Nanobody recognition of the CUB domain of porcine AWN

An isoleucine in a surface loop marks this site on the CUB domain of AWN, a carbohydrate-binding protein from Sus scrofa. Framework and CDR3 side chains of the starting nanobody gather around it, while CDR2 lies against neighbouring strands. All structures here are computed, and the effect of each change is inferred from a predicted interface rather than measured.

Target sequence: CGGVLRDPPGKIFNSDGPQKDCVWTIKVKPHFHVVLAIPPLNLSCGKEYVELLDGPPGSEIIGKICGGISLVFRSSSNIATIKYLRTSGQRASPFHIYYYAD

Starting binder: EVQLVESGGGLVQPGRSLTLSCAASGFNFIRSSMGWYRQAPGKQRELVAAIFTTVTFYADSVKGRFTISRDNAKNSIYLQMNSLRPEDTALYYCAASELGEDVKNYWGQGTQVTVSS

Backbone model:
């Protein structure tokens, strides 16, 4: 799971596996922005969540998501990062997040 | 106190247009992803359109017919619904996802749109 994604439009998919943490970094051409379309996530709050970062890994976390409604986001630069984290023993909930260049 | 107040619903004939409005207060509107959702009887609530800053997203079923917009001065979003069809009949909800350390979600009470001959 995870990796660097450079060819929008595209989709990331989360599934159960051996890794607890997954990091996707979406990089688009300079002067373009990353657009994320996040459908409602039905994660186990307190045990798994998605962190949305406006930039590369290590950037400020701008949102922590475990459930709720659909969310559209546009990065301030050409990079956005999605982290998926879960506690040990928690099965990963499947989900998709869609990404585009703008 | 967070409020999302929808208006503009009603009964219309197929092929006609409606504009829905949602006035927001009590949260950081500019830092929020805003959207319209709808729920028809016996069906699950579905996304219709979403907007964050200048970026929009639409469900396939409404592309080309519906347009979401926002007015930051009025803390409002709108849904222009053109070429309405009977299958657009639903309760339409305004919703917001306020970004922050924990994303907070808010729902309006809904406004009914009925498209029938």
């Amino acid at each position: 799971c995870g990796g660097v994604l450079r060819d929008p439009p595209g989709k990331i998919f989360n599934s159960d596996g051996p890794q607890k943490d997954c990091v996707w970094t979406i990089k688009v051409k300079p002067h373009f922005h990353v657009v994320l379309a996040i459908p409602p996530l039905n994660l186990s709050c307190g045990k798994e969540y998605v962190e949305l970062l406006d930039g590369p890994p290590g950037s400020e976390i701008i949102g922590k998501i475990c459930g709720g409604i659909s969310l559209v986001f546009r990065s301030s630069s050409n990079i956005a990062t999605i982290k998926y984290l879960r506690t040990s023993g928690q099965r990963a909930s499947p989900f998709h997040i869609y990404y585009y260049a703008d | 106190e967070v409020q999302l107040v929808e208006s503009g619903g009603g009964l219309v004939q197929p092929g006609r247009s409606l504009t829905l409005s949602c006035a927001a207060s009590g949260f950081n509107f500019i830092r929020s992803s805003m959207g319209w959702y709808r729920q028809a009887p016996g069906k699950q609530r579905e996304l219709v359109a979403a907007i964050f800053t200048t970026v929009t997203f639409y469900a396939d079923s409404v592309k080309g017919r519906f347009t979401i917009s926002r007015d930051n001065a009025k803390n409002s979003i709108y849904l222009q619904m053109n070429s309405l069809r009977p299958e657009d009949t639903a309760l339409y909800y305004c919703a917001a996802s306020e970004l922050g350390e924990d994303v907070k979600n808010y729902w309006g009470q809904g406004t009914q749109v009925t498209v029938s001959s």

Numbering is sequential along each chain and follows no antibody scheme. Every change is in the binder, and each mutant is built on and compared with the running best, initially the starting design.

The first mutant is p.Ser33Asp+p.Glu101Ala. Ser33 in CDR1 touches target Leu71 and hydrogen-bonds to the backbone of target Val72; Glu101 in CDR3 grazes target Gly63 and Lys64. With both changes, the binder is predicted to bind far more loosely. No reliable pose emerges. Burying a carboxylate at position 33 may be costly, but the two effects cannot be separated.

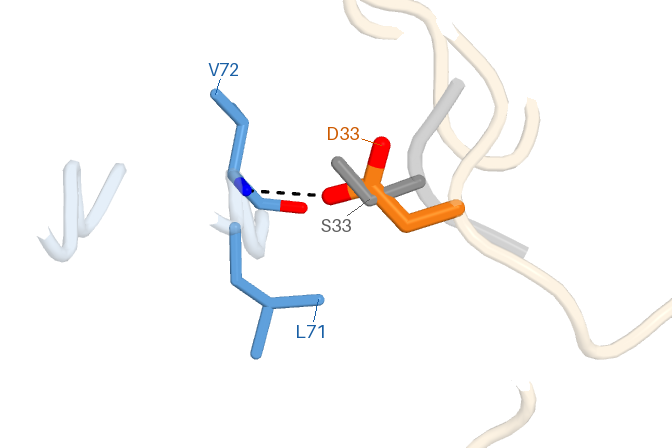
The p.Ser33Asp change, old side chain gray and new orange, with target Leu71 and Val72 in blue. These views use one predicted model apiece and draw its polar contacts as dashes; the discussion ignores those that don't recur across predictions.

In p.Ser97Phe, a ring replaces the hydroxyl of a CDR3 serine lying against target Ile69 and Leu71. This is expected to lower affinity. The binder's placement becomes uncertain, perhaps because the ring lacks room.

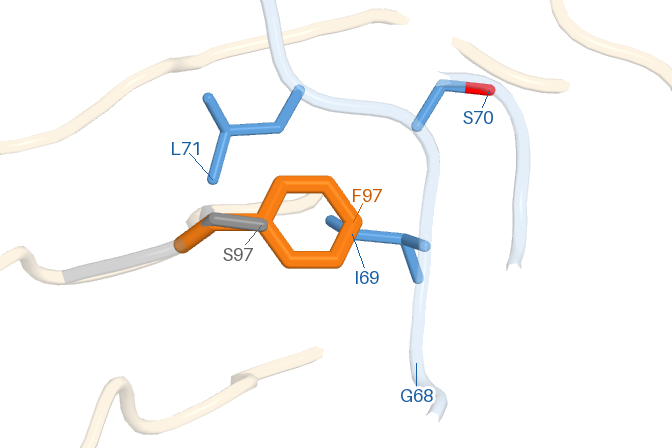
The p.Ser97Phe mutant laid onto the earlier pose, with target Ile69 and Leu71.

Next comes p.Thr53Ile+p.Gly100Ser. Thr53 in CDR2 brushes target Arg74, and Gly100 in CDR3 shares a backbone hydrogen bond with target Ile62. Under these changes, predicted binding is worse. No dependable contacts show which is responsible.

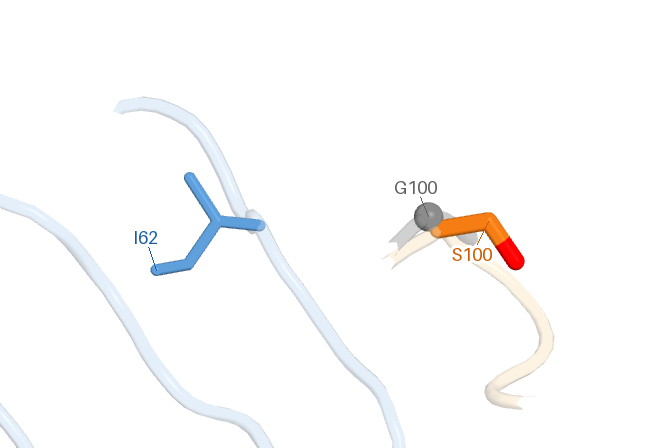
The p.Gly100Ser change beside target Ile62.

The change p.Gly100Ile alters only the glycine paired with target Ile62. The modelled complex seems more loosely bound, and its geometry is unsettled. Both substitutions here fit the idea that the pairing needs a backbone shape most accessible to glycine.

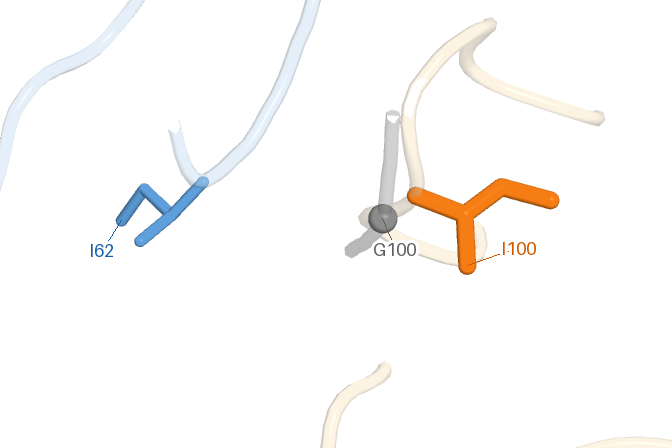
The p.Gly100Ile change beside target Ile62.

In CDR1, p.Arg31Pro replaces an arginine with no steady target contact. The predicted outcome for binding is a decline, with no clear pose. Contacts do not explain this, though proline may distort the loop.

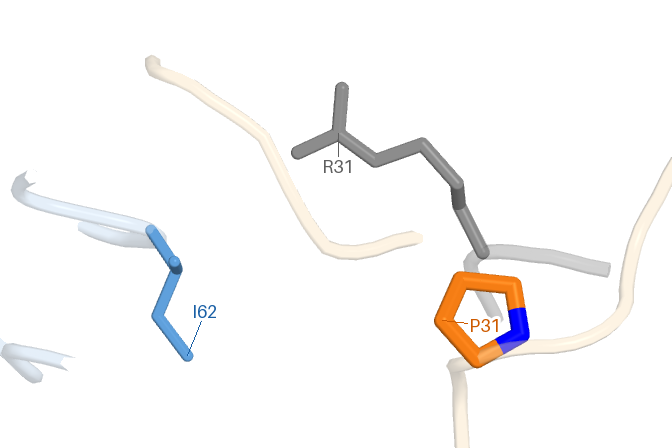
The p.Arg31Pro change with target Ile62.

The mutant p.Phe52Gly removes a CDR2 ring resting on target Val72, Phe73 and Arg74. Without it, the binder is predicted to bind more loosely and cannot be placed securely. Lost nonpolar cover over this strand is the likely cause.

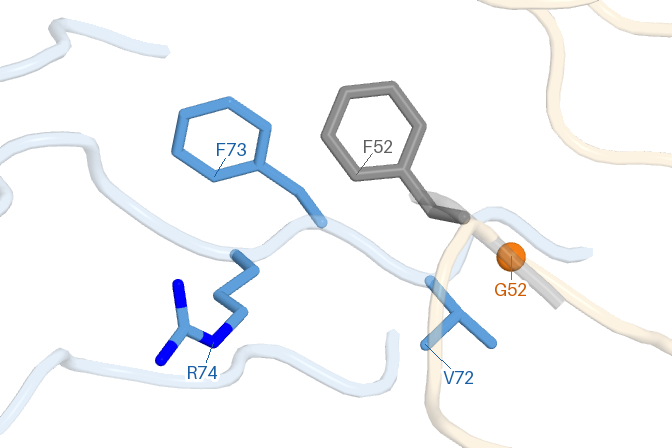
The p.Phe52Gly change with target Val72, Phe73 and Arg74.

In p.Val103Tyr, the original CDR3 valine touches target Gly63 and Ile65 and pairs its backbone with target Lys64. The change is expected to lower affinity. The new contacts are uncertain, but tyrosine may be too large to let the backbones meet.

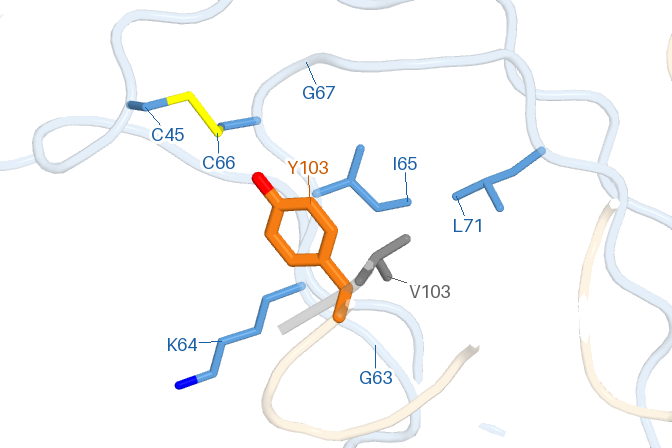
The p.Val103Tyr change with target Gly63, Lys64 and Ile65.

The pair p.Phe52Leu+p.Ala95Met alters the ring over target Val72 to Arg74 and a CDR3 alanine that just reaches target Ile69. Computed binding is worse, and the pose is unresolved. Reduced cover from leucine or crowding by methionine could be responsible.

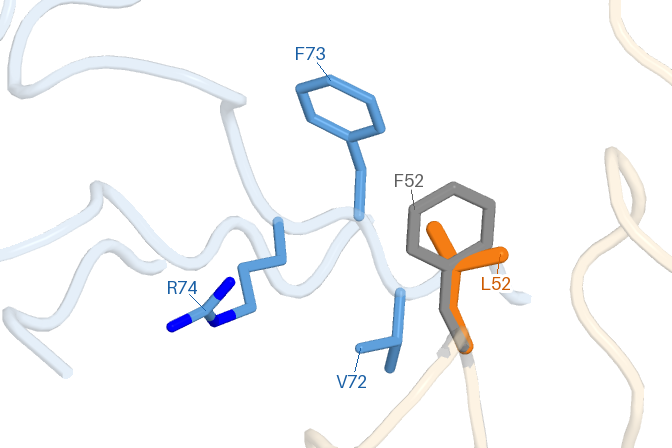
The p.Phe52Leu change, with the mutant laid onto the earlier pose, beside target Val72, Phe73 and Arg74.

In p.Asp102Trp, the residue replaced is a CDR3 aspartate in glancing contact with target Lys64. The modelled complex seems far more tightly bound, and this becomes the running best. Tryptophan lies against target Tyr49, Lys64 and Cys66. Binder Ser97 gains a hydrogen bond to the backbone of target Ser70, and binder Val103 reaches target Leu71, although binder Tyr37 loses its packing against target Ser70. The broad indole probably buries surface, including the lysine's hydrocarbon stem, that a short charged side chain cannot.

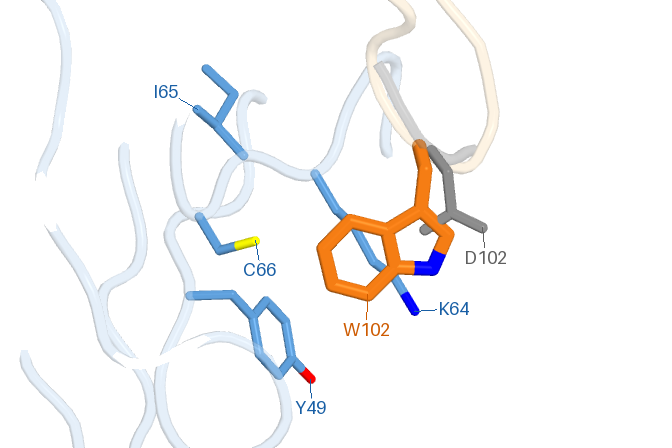
The p.Asp102Trp change with target Tyr49, Lys64 and Cys66.

The mutant p.Ser33Ala+p.Trp102Asp removes that indole from target Tyr49, Lys64 and Cys66 and replaces the serine bonded to target Val72. The predicted outcome is a steep decline, without a trustworthy pose. Restoring aspartate could account for this alone, so the serine's worth remains unclear.

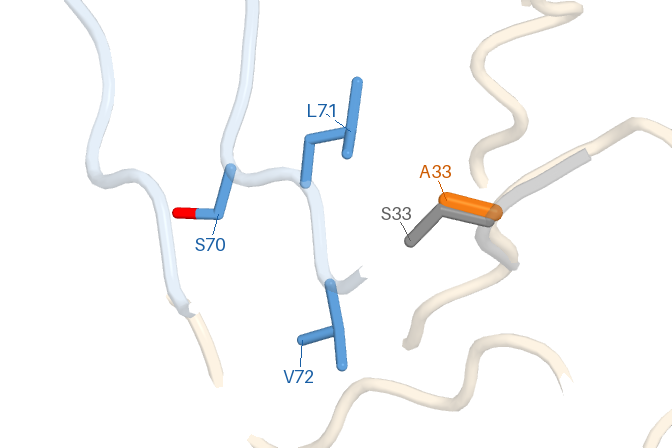
The p.Ser33Ala change, with the mutant laid onto the earlier pose, beside target Leu71 and Val72.

In CDR2, p.Val55Ala+p.Phe57Met replaces a valine touching target Val35, Arg74 and Asp102 and a phenylalanine touching target Ala37, Val72 and Tyr100. Once both are changed, the binder is predicted to bind more tightly, and the pair is carried forward. Ala55 keeps target Val35 and Arg74, and Met57 keeps target Ala37. Binder Thr54 gains a hydrogen bond to target Arg74, while binder Ser97 loses its bond to target Ser70. Smaller or more flexible side chains may let CDR2 settle better, though neither change is tested alone.

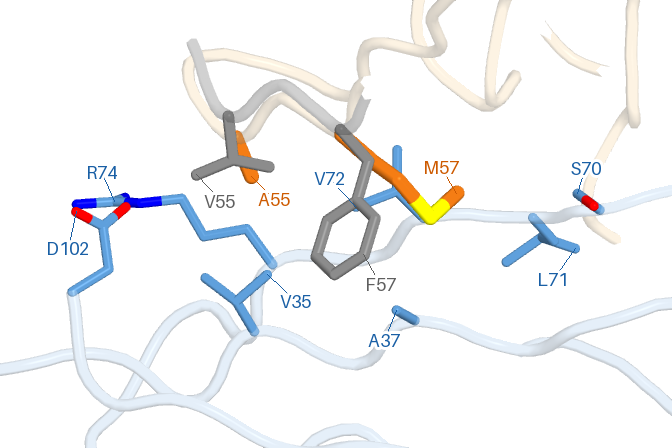
The p.Val55Ala+p.Phe57Met changes with target Val35, Ala37, Val72 and Arg74.

The change p.Trp102Gly strips away the side chain covering target Tyr49, Lys64 and Cys66. It is expected to lower affinity sharply. No convincing pose remains, which supports the inference that the indole itself matters, beyond removal of the original charge.

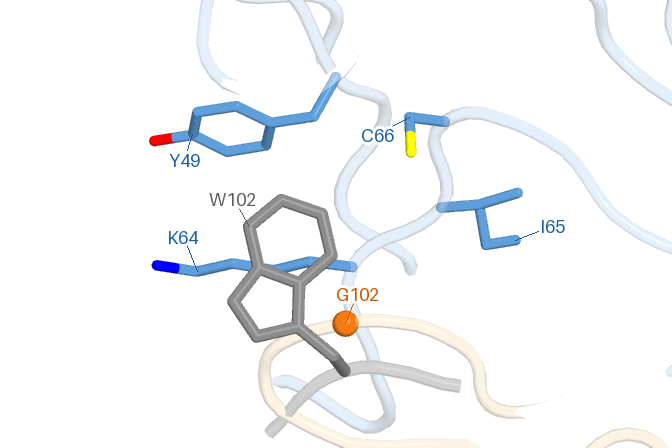
The p.Trp102Gly change with target Tyr49, Lys64 and Cys66.

In p.Ala50Ser, a hydroxyl is added to a CDR2 alanine that skims target Val72. Predicted binding is essentially unaffected, and the running best keeps alanine. Serine makes the same marginal contact, suggesting that either small residue fits.

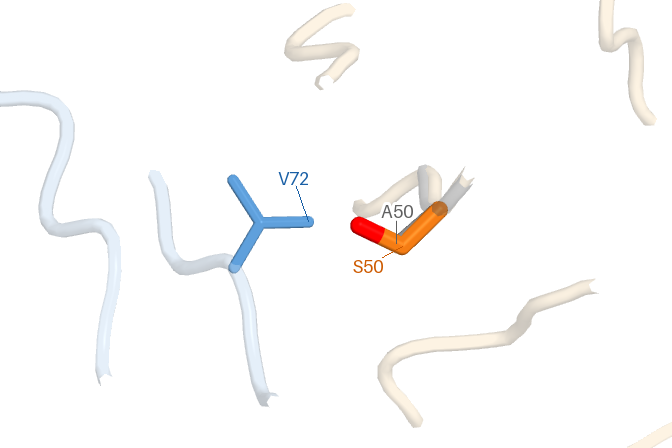
The p.Ala50Ser change beside target Val72.

The mutant p.Ala55Lys+p.Leu99Phe replaces the alanine against target Val35 and Arg74 and a CDR3 leucine against target Ile62 and Phe73. The modelled complex seems far more loosely bound. This is despite a salt bridge from Lys55 to target Asp102 and some added packing elsewhere. Phe99 trades target Ile62 for Leu71, binder Val103 loses target Leu71, and binder Thr54 loses its bond to target Arg74. Either larger residue may displace useful neighbours.

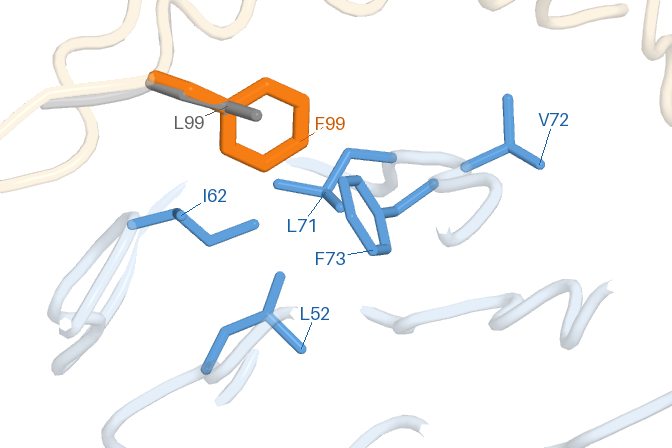
The p.Leu99Phe change with target Ile62, Leu71 and Phe73.

In p.Ser97Trp, the serine replaced now rests on target Leu71. The predicted outcome for binding is a large decline. Tryptophan touches target Ile65, Gly67, Gly68, Ile69 and Leu71 and hydrogen-bonds to the Ile69 backbone, but binder Ser33 and Val103 both lose target Leu71. As with phenylalanine, bulk here probably wedges the surrounding surfaces apart.

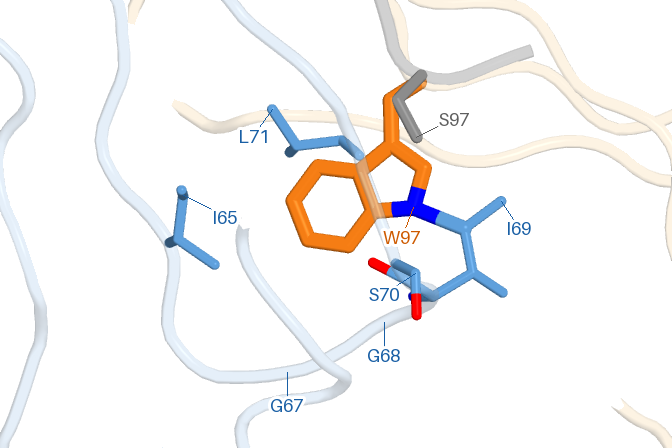
The p.Ser97Trp change with target Ile65, Ile69 and Leu71.

The pair p.Ser97Ala+p.Glu101Gly trims the same serine on target Leu71 and a glutamate whose backbone now pairs with target Lys64. With both, the binder is predicted to bind more tightly and becomes the running best. Ala97 touches target Ile69 and Leu71, and Gly101 keeps the pairing. Binder Arg31 gains a salt bridge to target Glu60, and binder Asn105 a hydrogen bond to the backbone of target Ile69. Alanine may suit its nonpolar neighbours and glycine may relax the loop, but their shares are unknown.

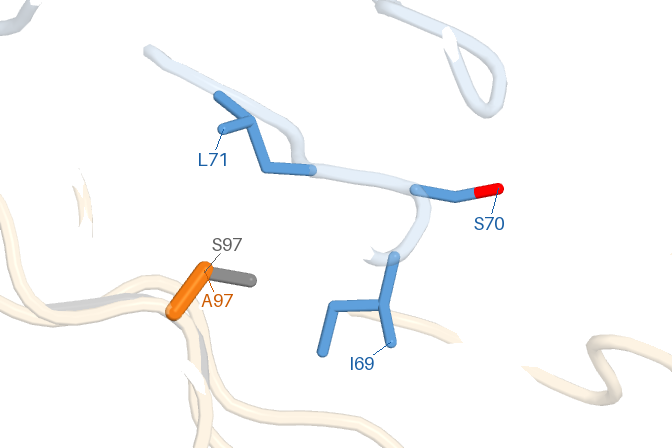
The p.Ser97Ala change with target Ile69, Ser70 and Leu71.

The mutant p.Phe52Leu+p.Gly101Ser alters the ring on target Val72, Phe73 and Arg74 and the glycine paired with target Lys64. It is expected to lower affinity greatly. Ser101 keeps the backbone bond, but Leu52 no longer reaches target Arg74. Binder Arg31, Thr54 and Met57 lose their links to target Glu60, Arg74 and Leu71, respectively. A need for the ring fits every mutant at position 52, although serine may contribute.

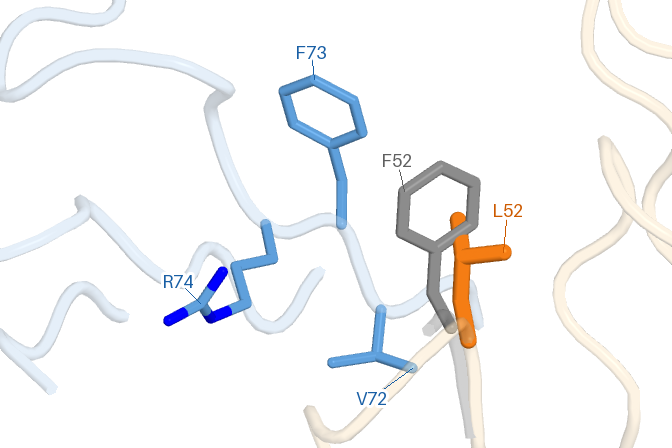
The p.Phe52Leu change with target Val72, Phe73 and Arg74.

The best design overall carries p.Val55Ala+p.Phe57Met+p.Ser97Ala+p.Glu101Gly+p.Asp102Trp. Its predicted binding is far better than that of the starting design, and its interface is modelled with confidence.

Final binder: EVQLVESGGGLVQPGRSLTLSCAASGFNFIRSSMGWYRQAPGKQRELVAAIFTTATMYADSVKGRFTISRDNAKNSIYLQMNSLRPEDTALYYCAAAELGGWVKNYWGQGTQVTVSS

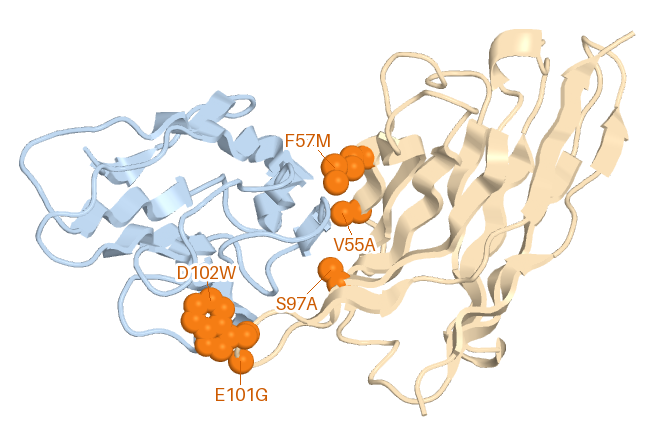
The final complex, target pale blue and binder pale orange, with side chains that differ from the start as orange spheres.

Against this target, the predictions favor a CDR3 that pairs its backbone with target Ile62 and Lys64 and lays a tryptophan from binder position 102 across target Tyr49 and Lys64 to Cys66. Around that anchor they favor glycine at binder position 100, compact valine at 103 and a small residue at 97, where binder Tyr37, Asn105 and Trp107 help enclose target Ile69. In CDR2 they favor Phe52 over target Val72 to Arg74. Binder Ala55 with Met57, and Ala97 with Gly101, are supported only as pairs. The best model also retains binder Ser33 bonded to target Val72, Arg31 to target Glu60 and Thr54 to target Arg74.

The predictions argue against bulk at binder positions 97, 100 and 103, proline at 31, and loss of the ring at 52 or 102. They also suggest that an added salt bridge or wider contact is a poor trade when neighbouring interactions give way.